The target was a STAS domain-containing protein from Acidobacteriota, possibly a single domain of it.

Target sequence: MRQKGNTGNLMNVRSRREGNVAVIYAGDYLNKLSGERIERECQNQLDAGCQSLILSFKETQLVNSIGVSILLGVLDAAEKVGATLVFSDLNKANNELFDMLGLSLHVKIMDDEQAAISALQPATIQNHA

Starting nanobody, numbered sequentially along the chain: EVQLVESGGGLVQAGGSLRLSCAASGSISLGDSTRWYRQAPGKQRELVASIIGPSFTGYVDSVKGRFTISRDNAENTLYLQMNSLKPEDTAVYYCWDRKGLFSPDEYWGQGTQVTVSS

The two are predicted to dock like this:
Amino acid sequence: MRQKGNTGNLMNVRSRREGNVAVIYAGDYLNKLSGERIERECQNQLDAGCQSLILSFKETQLVNSIGVSILLGVLDAAEKVGATLVFSDLNKANNELFDMLGLSLHVKIMDDEQAAISALQPATIQNHA
Amino acid sequence: EVQLVESGGGLVQAGGSLRLSCAASGSISLGDSTRWYRQAPGKQRELVASIIGPSFTGYVDSVKGRFTISRDNAENTLYLQMNSLKPEDTAVYYCWDRKGLFSPDEYWGQGTQVTVSS
Repeated sequence: MRQKGNTGNLMNVRSRREGNVAVIYAGDYLNKLSGERIERECQNQLDAGCQSLILSFKETQLVNSIGVSILLGVLDAAEKVGATLVFSDLNKANNELFDMLGLSLHVKIMDDEQAAISALQPATIQNHA
Repeated sequence: EVQLVESGGGLVQAGGSLRLSCAASGSISLGDSTRWYRQAPGKQRELVASIIGPSFTGYVDSVKGRFTISRDNAENTLYLQMNSLKPEDTAVYYCWDRKGLFSPDEYWGQGTQVTVSS
């Protein structure tokens, strides 16, 4: 019996599902490598038919220009398939940076994951007993 | 010194159209991030439309579907096509340019007046 190598987790970013919404976590430092991992995960969710994505910056301290450029490509790809991608949980420095870059016209930025999930979830249906 | 020169403003009836142009003077090229802002009398300047790189565009909700930002890199010119103009679009329109996405160097035009009469 051949043993499999344990290599599947080395290239994954952390993500989770909340109903119809996928939450993908940017790591501590958004750069070329982490940006490419995020891009791959976003594409995986889109290919699986997910139409609502959150990129959470809860764990993110720093960003660089290459990482941001990759995310602009991810936003464009999501738009082309009619999916919604929003950002959440920017720290103050990154929020100011993204505002200076003019990203608020290109992506919706929410205060936290809960606000973003609520905005992307279908409306609650009341029971009529 | 880099200078941005807007043109194409004027007086137009509501429902009409105008095309604004912004050309960089001299041998300087438009940068990676370019924008149109506007300032109405008595109001703060507001961002209207943005283009990052060759084609990634964004708009404020009040102009979405009516205004189109574009750039022509061969002519080194930024454009704003404004259709279905409304009196509330009356403002001085400014172009803005930043050489690199993270560059501290940014440049403003002098502005062009757009007046929309009812």

The structures are predictions, and every judgement of binding was computed from them rather than measured.

The first candidate carried Ser50Asn + Ile52Leu + Pro54Gly in the binder's CDR2. Ser50 had hydrogen-bonded to the target's His106, Ile52 had rested against the same histidine, and Pro54 had made no lasting contact. With these edits, predicted affinity climbed, and the candidate became the current lead.

Asn50 kept the histidine bond, added one to the backbone of target Gly102 and touched Leu105. Leu52 reached the target's Leu72 and Leu103 as well as His106, while binder Phe56 left His106 and gained Gly73 and Asp76. An extra polar anchor and broader nonpolar packing probably helped, though no edit could be credited alone.

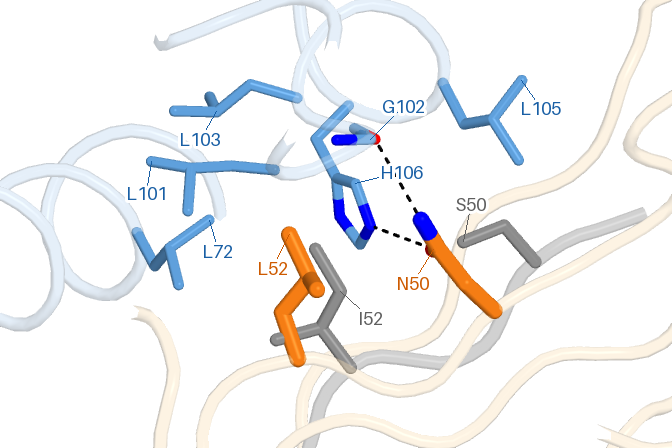
Ile52Leu and Ser50Asn near target Leu72, Gly102, Leu103 and His106, with old side chains gray, new ones orange and target residues blue. Dashes in these pictures mark polar contacts in a single prediction; the text goes by what most predictions agree on, which may be fewer bonds.

Gly53Asn + Tyr59Met altered a CDR2 glycine with no stable contact and a tyrosine that only grazed target Leu105. The pair favored binding in the prediction and was carried into the current lead. Asn53 hydrogen-bonded to Ser69 and lay against Leu72 on a target helix, whereas Met59 remained marginal. Placing a side chain against previously unused surface was the likelier explanation.

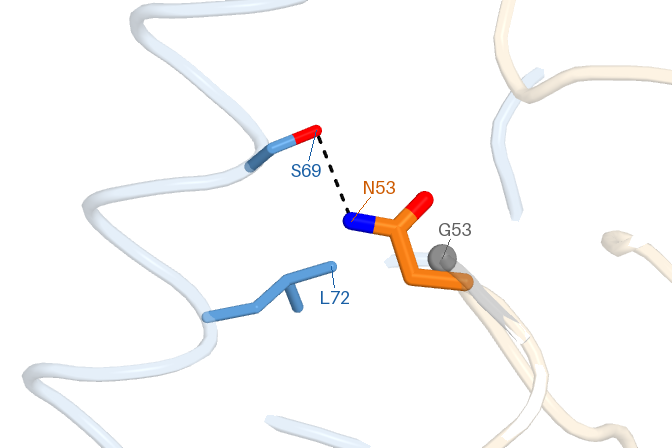
Gly53Asn beside target Ser69 and Leu72.

Asn53Tyr + Leu101Phe + Phe102Leu changed that asparagine and two CDR3 residues. Binder Leu101 had touched the target's Val68 and Leu101, and binder Phe102 had spanned the target's Asn64, Ser65, Val68, Leu97 and Leu101. The edits were predicted to reduce affinity sharply. Tyr53 hydrogen-bonded to target Ser65, and Phe101 also reached it, but Leu102 retained only Leu97. The new contacts apparently could not replace the broad coverage of the ring at 102.

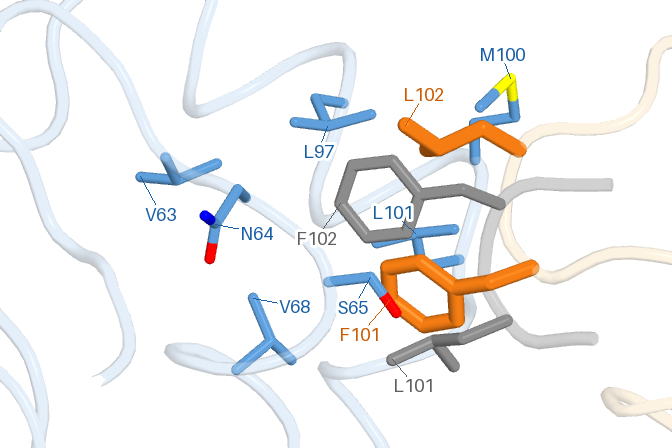
Leu101Phe and Phe102Leu near target Ser65, Val68, Leu97 and Leu101.

Thr57Ile + Phe102Ile replaced a CDR2 threonine at the fringe of target His106 and the same widely engaged phenylalanine. The computed verdict was a loss. Ile57 stayed peripheral, Ile102 touched only target Ser65, and binder Asn53 lost Leu72. Isoleucine is hydrophobic but shorter than phenylalanine, so the patch seemed to require reach as well as nonpolar character.

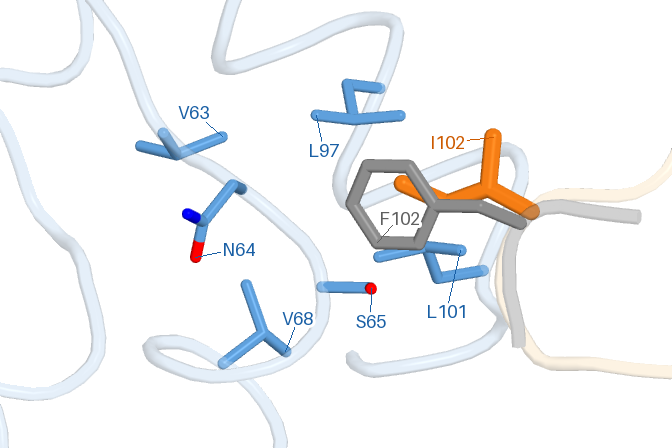
Phe102Ile near target Asn64, Ser65, Val68 and Leu97.

Arg98Tyr + Leu101Arg edited CDR3, where Arg98 only brushed the target's Met100 and Leu101, and binder Leu101 met the target's Val68 and Leu101. Predicted affinity fell steeply, and the complex could not be modelled with confidence. Burying a charged arginine among nonpolar side chains would be costly, although the tyrosine might also have contributed.

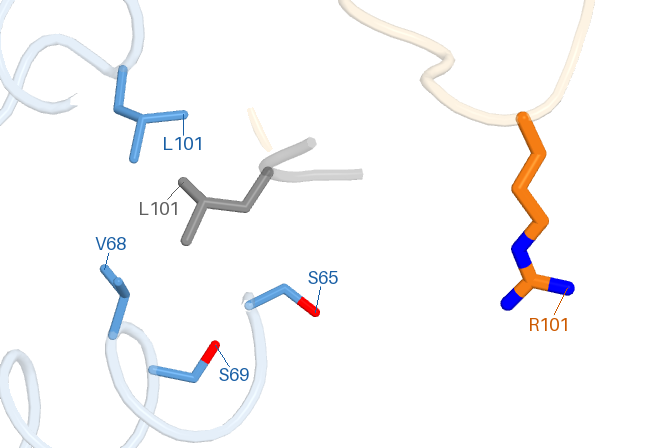
Leu101Arg laid onto the earlier design's pose, near target Val68 and Leu101.

Asn50Glu + Phe102Val replaced the binder's link to target Gly102 and His106, along with its ring over Val68 and Leu97. The combination strongly disfavored modelled binding and left no reliable pose. Glutamate cannot donate a hydrogen bond to a backbone carbonyl as asparagine can, and valine covers far less surface than phenylalanine. Either could have undermined the interface.

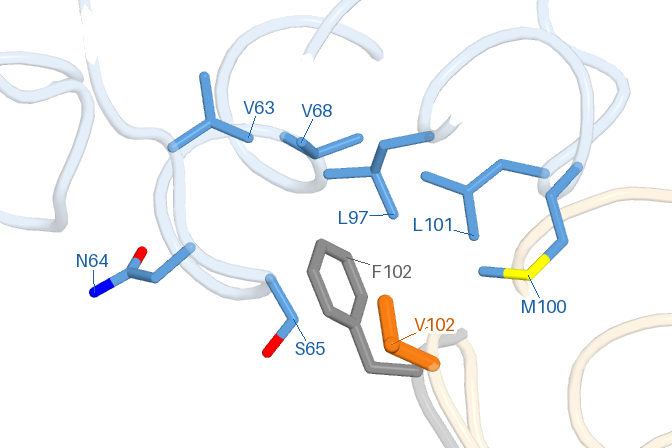
Phe102Val near target Val68, Leu97 and Leu101.

Phe56Leu + Phe102Leu exchanged two binder rings, the first lying on target Leu72, Gly73 and Asp76, the second on the patch around Val68. This candidate was classed as lowering predicted affinity. Leu56 touched the target's Leu72, Leu75, Asp76 and His106, and Leu102 kept most of the old partners but missed Val68. Contacts even appeared elsewhere, so the list of partners explained little; flat rings may simply have fitted more closely.

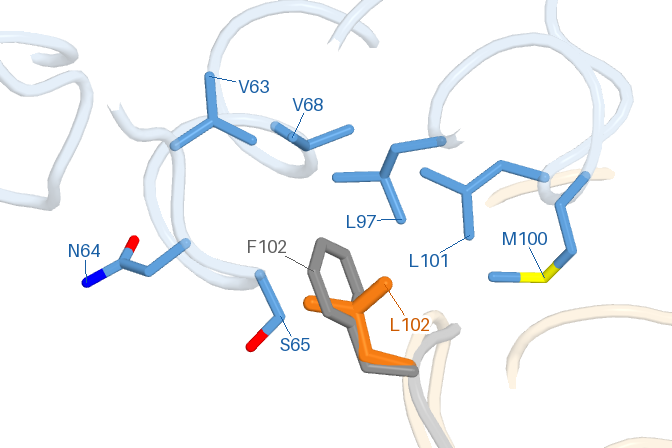
Phe102Leu near target Asn64, Ser65, Val68 and Leu97.

In Ser29Thr + Leu52Ile + Phe102Leu, the CDR1 serine had no steady partner, Leu52 had touched target Leu72, Leu103 and His106, and Phe102 had covered its usual patch. The prediction returned a loss. Thr29 remained unengaged, Ile52 missed Leu103, and Leu102 held only the target's Ser65 and Leu101. Binder Asn53 also lost Leu72, and binder Leu101 lost Val68, suggesting looser packing in both loops.

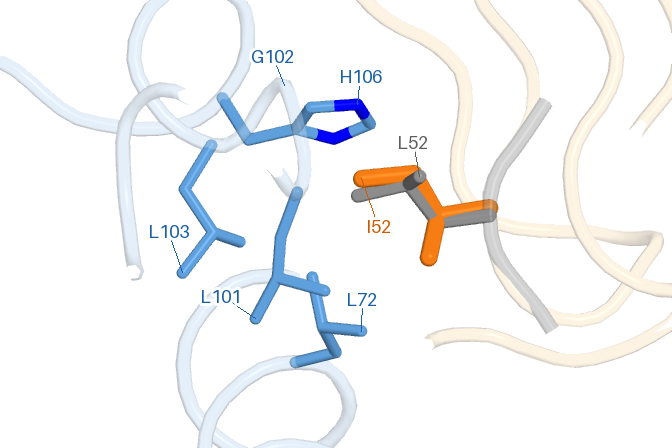
Leu52Ile among target Leu72, Leu103 and His106.

Asn50Tyr + Leu52Ala + Phe56Arg changed the CDR2 residues that together held target Gly102, His106 and the helical surface around Leu72. Here expected affinity dropped greatly, and no trustworthy pose emerged. Tyrosine might have crowded the asparagine's site, alanine offered little to pack with, and arginine put charge against a partly nonpolar surface. Their separate effects could not be resolved.

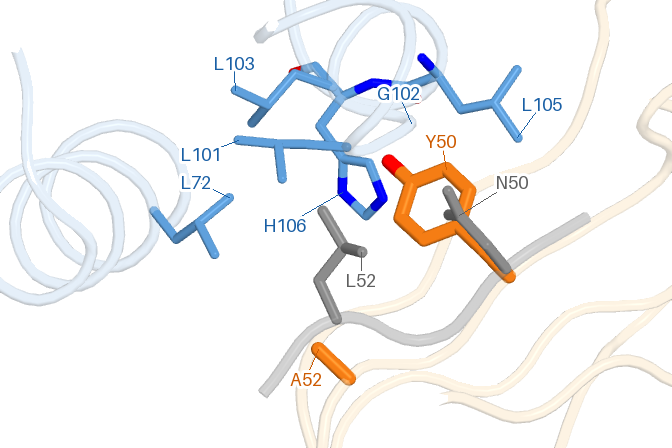
Leu52Ala and Asn50Tyr laid onto the earlier design's pose, near target Leu72, Gly102 and His106.

Asn50Ser + Asn53Leu + Phe102Leu replaced the asparagine bonded to target Gly102 and His106, the asparagine bonded to Ser69, and the CDR3 ring. Together they worked against predicted binding. Ser50 held only His106, and Leu102 only the target's Leu97 and Leu101. Leu53 still lay against Ser69 and Leu72, without a hydrogen bond. The reduced contacts at 50 and 102 were plausible causes, leaving the effect of Leu53 unclear.

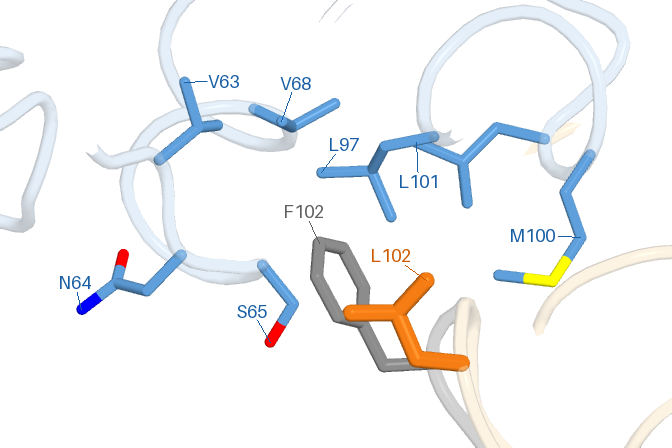
Phe102Leu near target Val68, Leu97 and Leu101.

Arg35Lys + Asn50Tyr altered two residues that bonded to the target's backbone, CDR1 Arg35 at Met100 and Leu101, and Asn50 at Gly102. The pair was judged severely affinity-reducing in the prediction, and its placement was uncertain. Lysine preserves the charge but lacks arginine's planar array of hydrogen-bond donors. Tyrosine at 50 had accompanied a large loss before, however, so lysine could not be singled out.

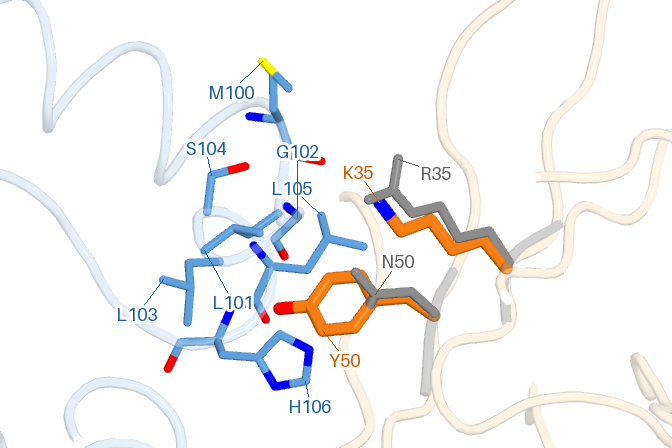
Asn50Tyr and Arg35Lys laid onto the earlier design's pose, near target Met100, Leu101, Gly102 and His106.

Leu52Ile + Thr57Ile + Met59Tyr changed the binder leucine among target Leu72, Leu103 and His106, plus two residues skirting His106 and Leu105. The computed result was a loss. Ile57 and Tyr59 stayed at the margin, while Ile52 again missed Leu103 and binder Asn53 again lost Leu72. Isoleucine branches closer to the backbone than leucine, which may have suited this recess less well.

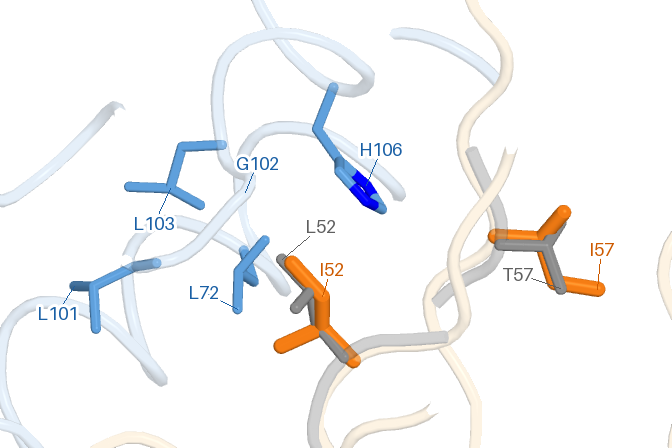
Leu52Ile and Thr57Ile near target Leu72, Leu103 and His106.

Arg35Tyr + Leu52Val replaced the arginine bonded to the backbone of target Met100 and Leu101, and that same CDR2 leucine. With both in place, modelled affinity declined steeply. Tyr35 packed against and hydrogen-bonded to target Leu101 but left Met100 unbonded. Val52 missed Leu103, and binder Asn50 lost Leu105. A lone hydroxyl probably could not match arginine's hold on the end of the helix, and the smaller valine may have compounded this.

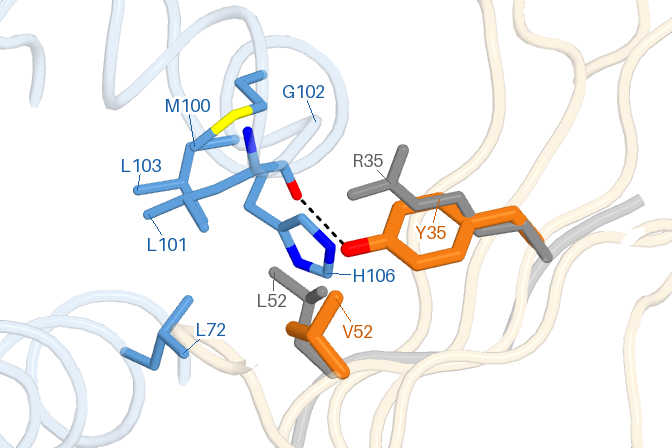
Leu52Val and Arg35Tyr near target Leu72, Met100, Leu101 and Leu103.

Asn50Gln + Gly58His lengthened the amide bonded to target Gly102 and His106, and added a ring where a CDR2 glycine had skimmed Leu105 and His106. These edits heavily disfavored predicted binding, with no dependable pose. Glutamine's extra methylene could have misplaced the amide, or histidine could have crowded the target loop. Both readings suggested limited room.

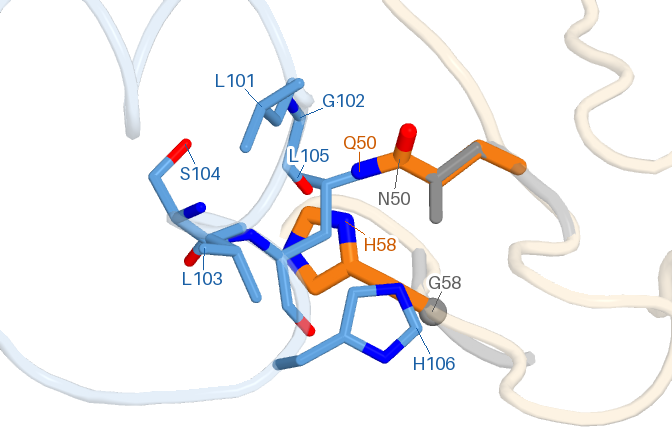
Asn50Gln and Gly58His laid onto the earlier design's pose, near target Gly102, Leu105 and His106.

Asn50Ser + Phe102Leu shortened the binder's anchor to target Gly102 and His106 and removed its ring from the Val68 patch. The predicted effect was a large reduction in affinity. Ser50 kept only His106, Leu102 kept only the target's Ser65 and Leu101, and new contacts from binder Phe56 did not compensate. The earlier candidate with these same edits plus Asn53Leu had suffered less, which suggested that leucine at 53 helped in that setting.

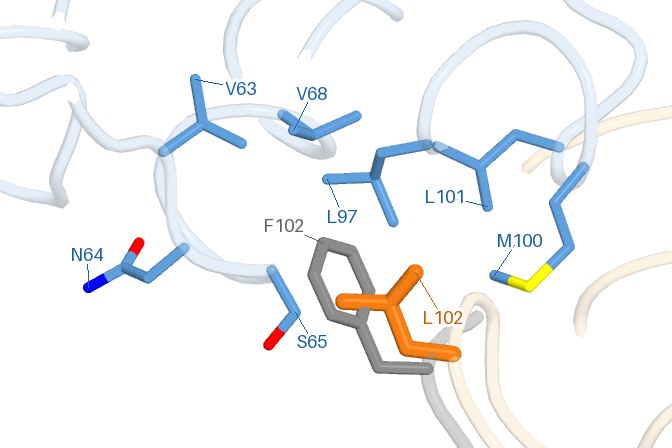
Phe102Leu near target Ser65, Val68, Leu97 and Leu101.

Phe56Trp + Arg98Glu enlarged the binder ring on target Leu72, Gly73 and Asp76, and reversed a charge at the edge of target Met100 and Leu101. The computed verdict was a heavy loss, without a credible pose. Tryptophan might have been too bulky, or glutamate might have been repelled by carbonyls at the helix end. Both candidates lacking Arg98 had fared badly, but each carried another edit.

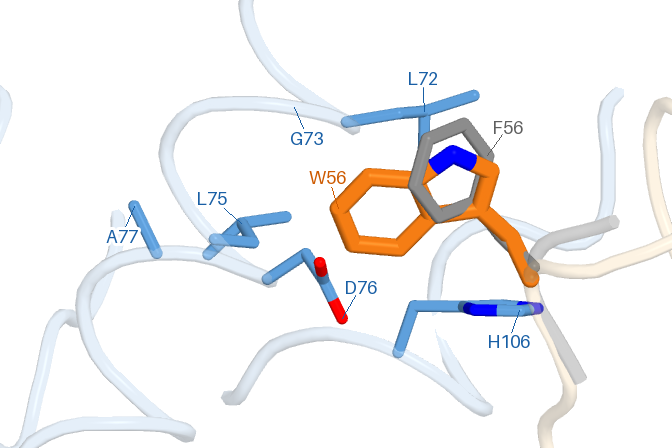
Phe56Trp laid onto the earlier design's pose, near target Leu72, Gly73 and Asp76.

Asn53Leu + Met59Tyr replaced the asparagine that bonded to target Ser69 and touched Leu72, and restored the original residue near Leu105. Predicted affinity rose, and this candidate became the current lead. Leu53 packed against Ser69 and Leu72, while Tyr59 remained peripheral. Nonpolar packing at 53 probably outweighed the lost hydrogen bond, in keeping with the earlier comparison. Binder Leu52 lost Leu103, so that contact was evidently dispensable and could not alone explain the losses seen with smaller or differently branched residues at 52.

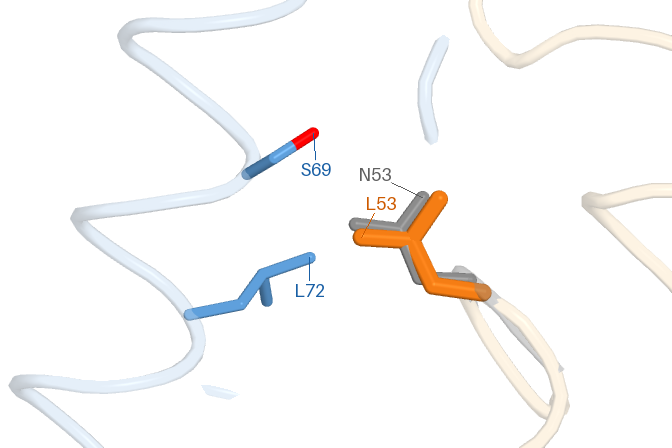
Asn53Leu beside target Ser69 and Leu72.

This was the best design overall, predicted to bind far better than the starting nanobody through a confidently modelled interface. It carried Ser50Asn + Ile52Leu + Gly53Leu + Pro54Gly.

Final sequence: EVQLVESGGGLVQAGGSLRLSCAASGSISLGDSTRWYRQAPGKQRELVANILLGSFTGYVDSVKGRFTISRDNAENTLYLQMNSLKPEDTAVYYCWDRKGLFSPDEYWGQGTQVTVSS

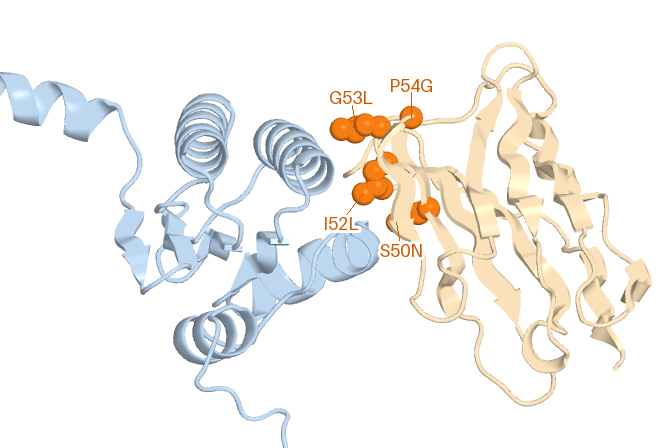
The final complex, with the target pale blue, the binder pale orange and side chains that differ from the start as orange spheres.

For this target, the predictions favored nonpolar packing on the helices, supported by well-placed hydrogen bonds. In the binder, they favored arginine at 35 for the backbone of target Met100 and Leu101, and a compact asparagine at 50 for Gly102 and His106, with framework Leu47 against target Leu105. Leucines at 52 and 53 and phenylalanine at 56 covered the surface around target Leu72. In CDR3, leucine at 101 met target Val68, and phenylalanine at 102 spanned the target's Asn64, Ser65, Val68, Leu97 and Leu101.

The predictions disfavored every candidate that shrank binder Phe102, put something longer than asparagine at 50, placed isoleucine, valine or alanine at 52, or replaced Arg35, Phe56 or Arg98. New charges at the interface also accompanied large losses. Because edits always came in combination, these preferences were firmest where the pattern recurred, above all for the aromatic ring at 102.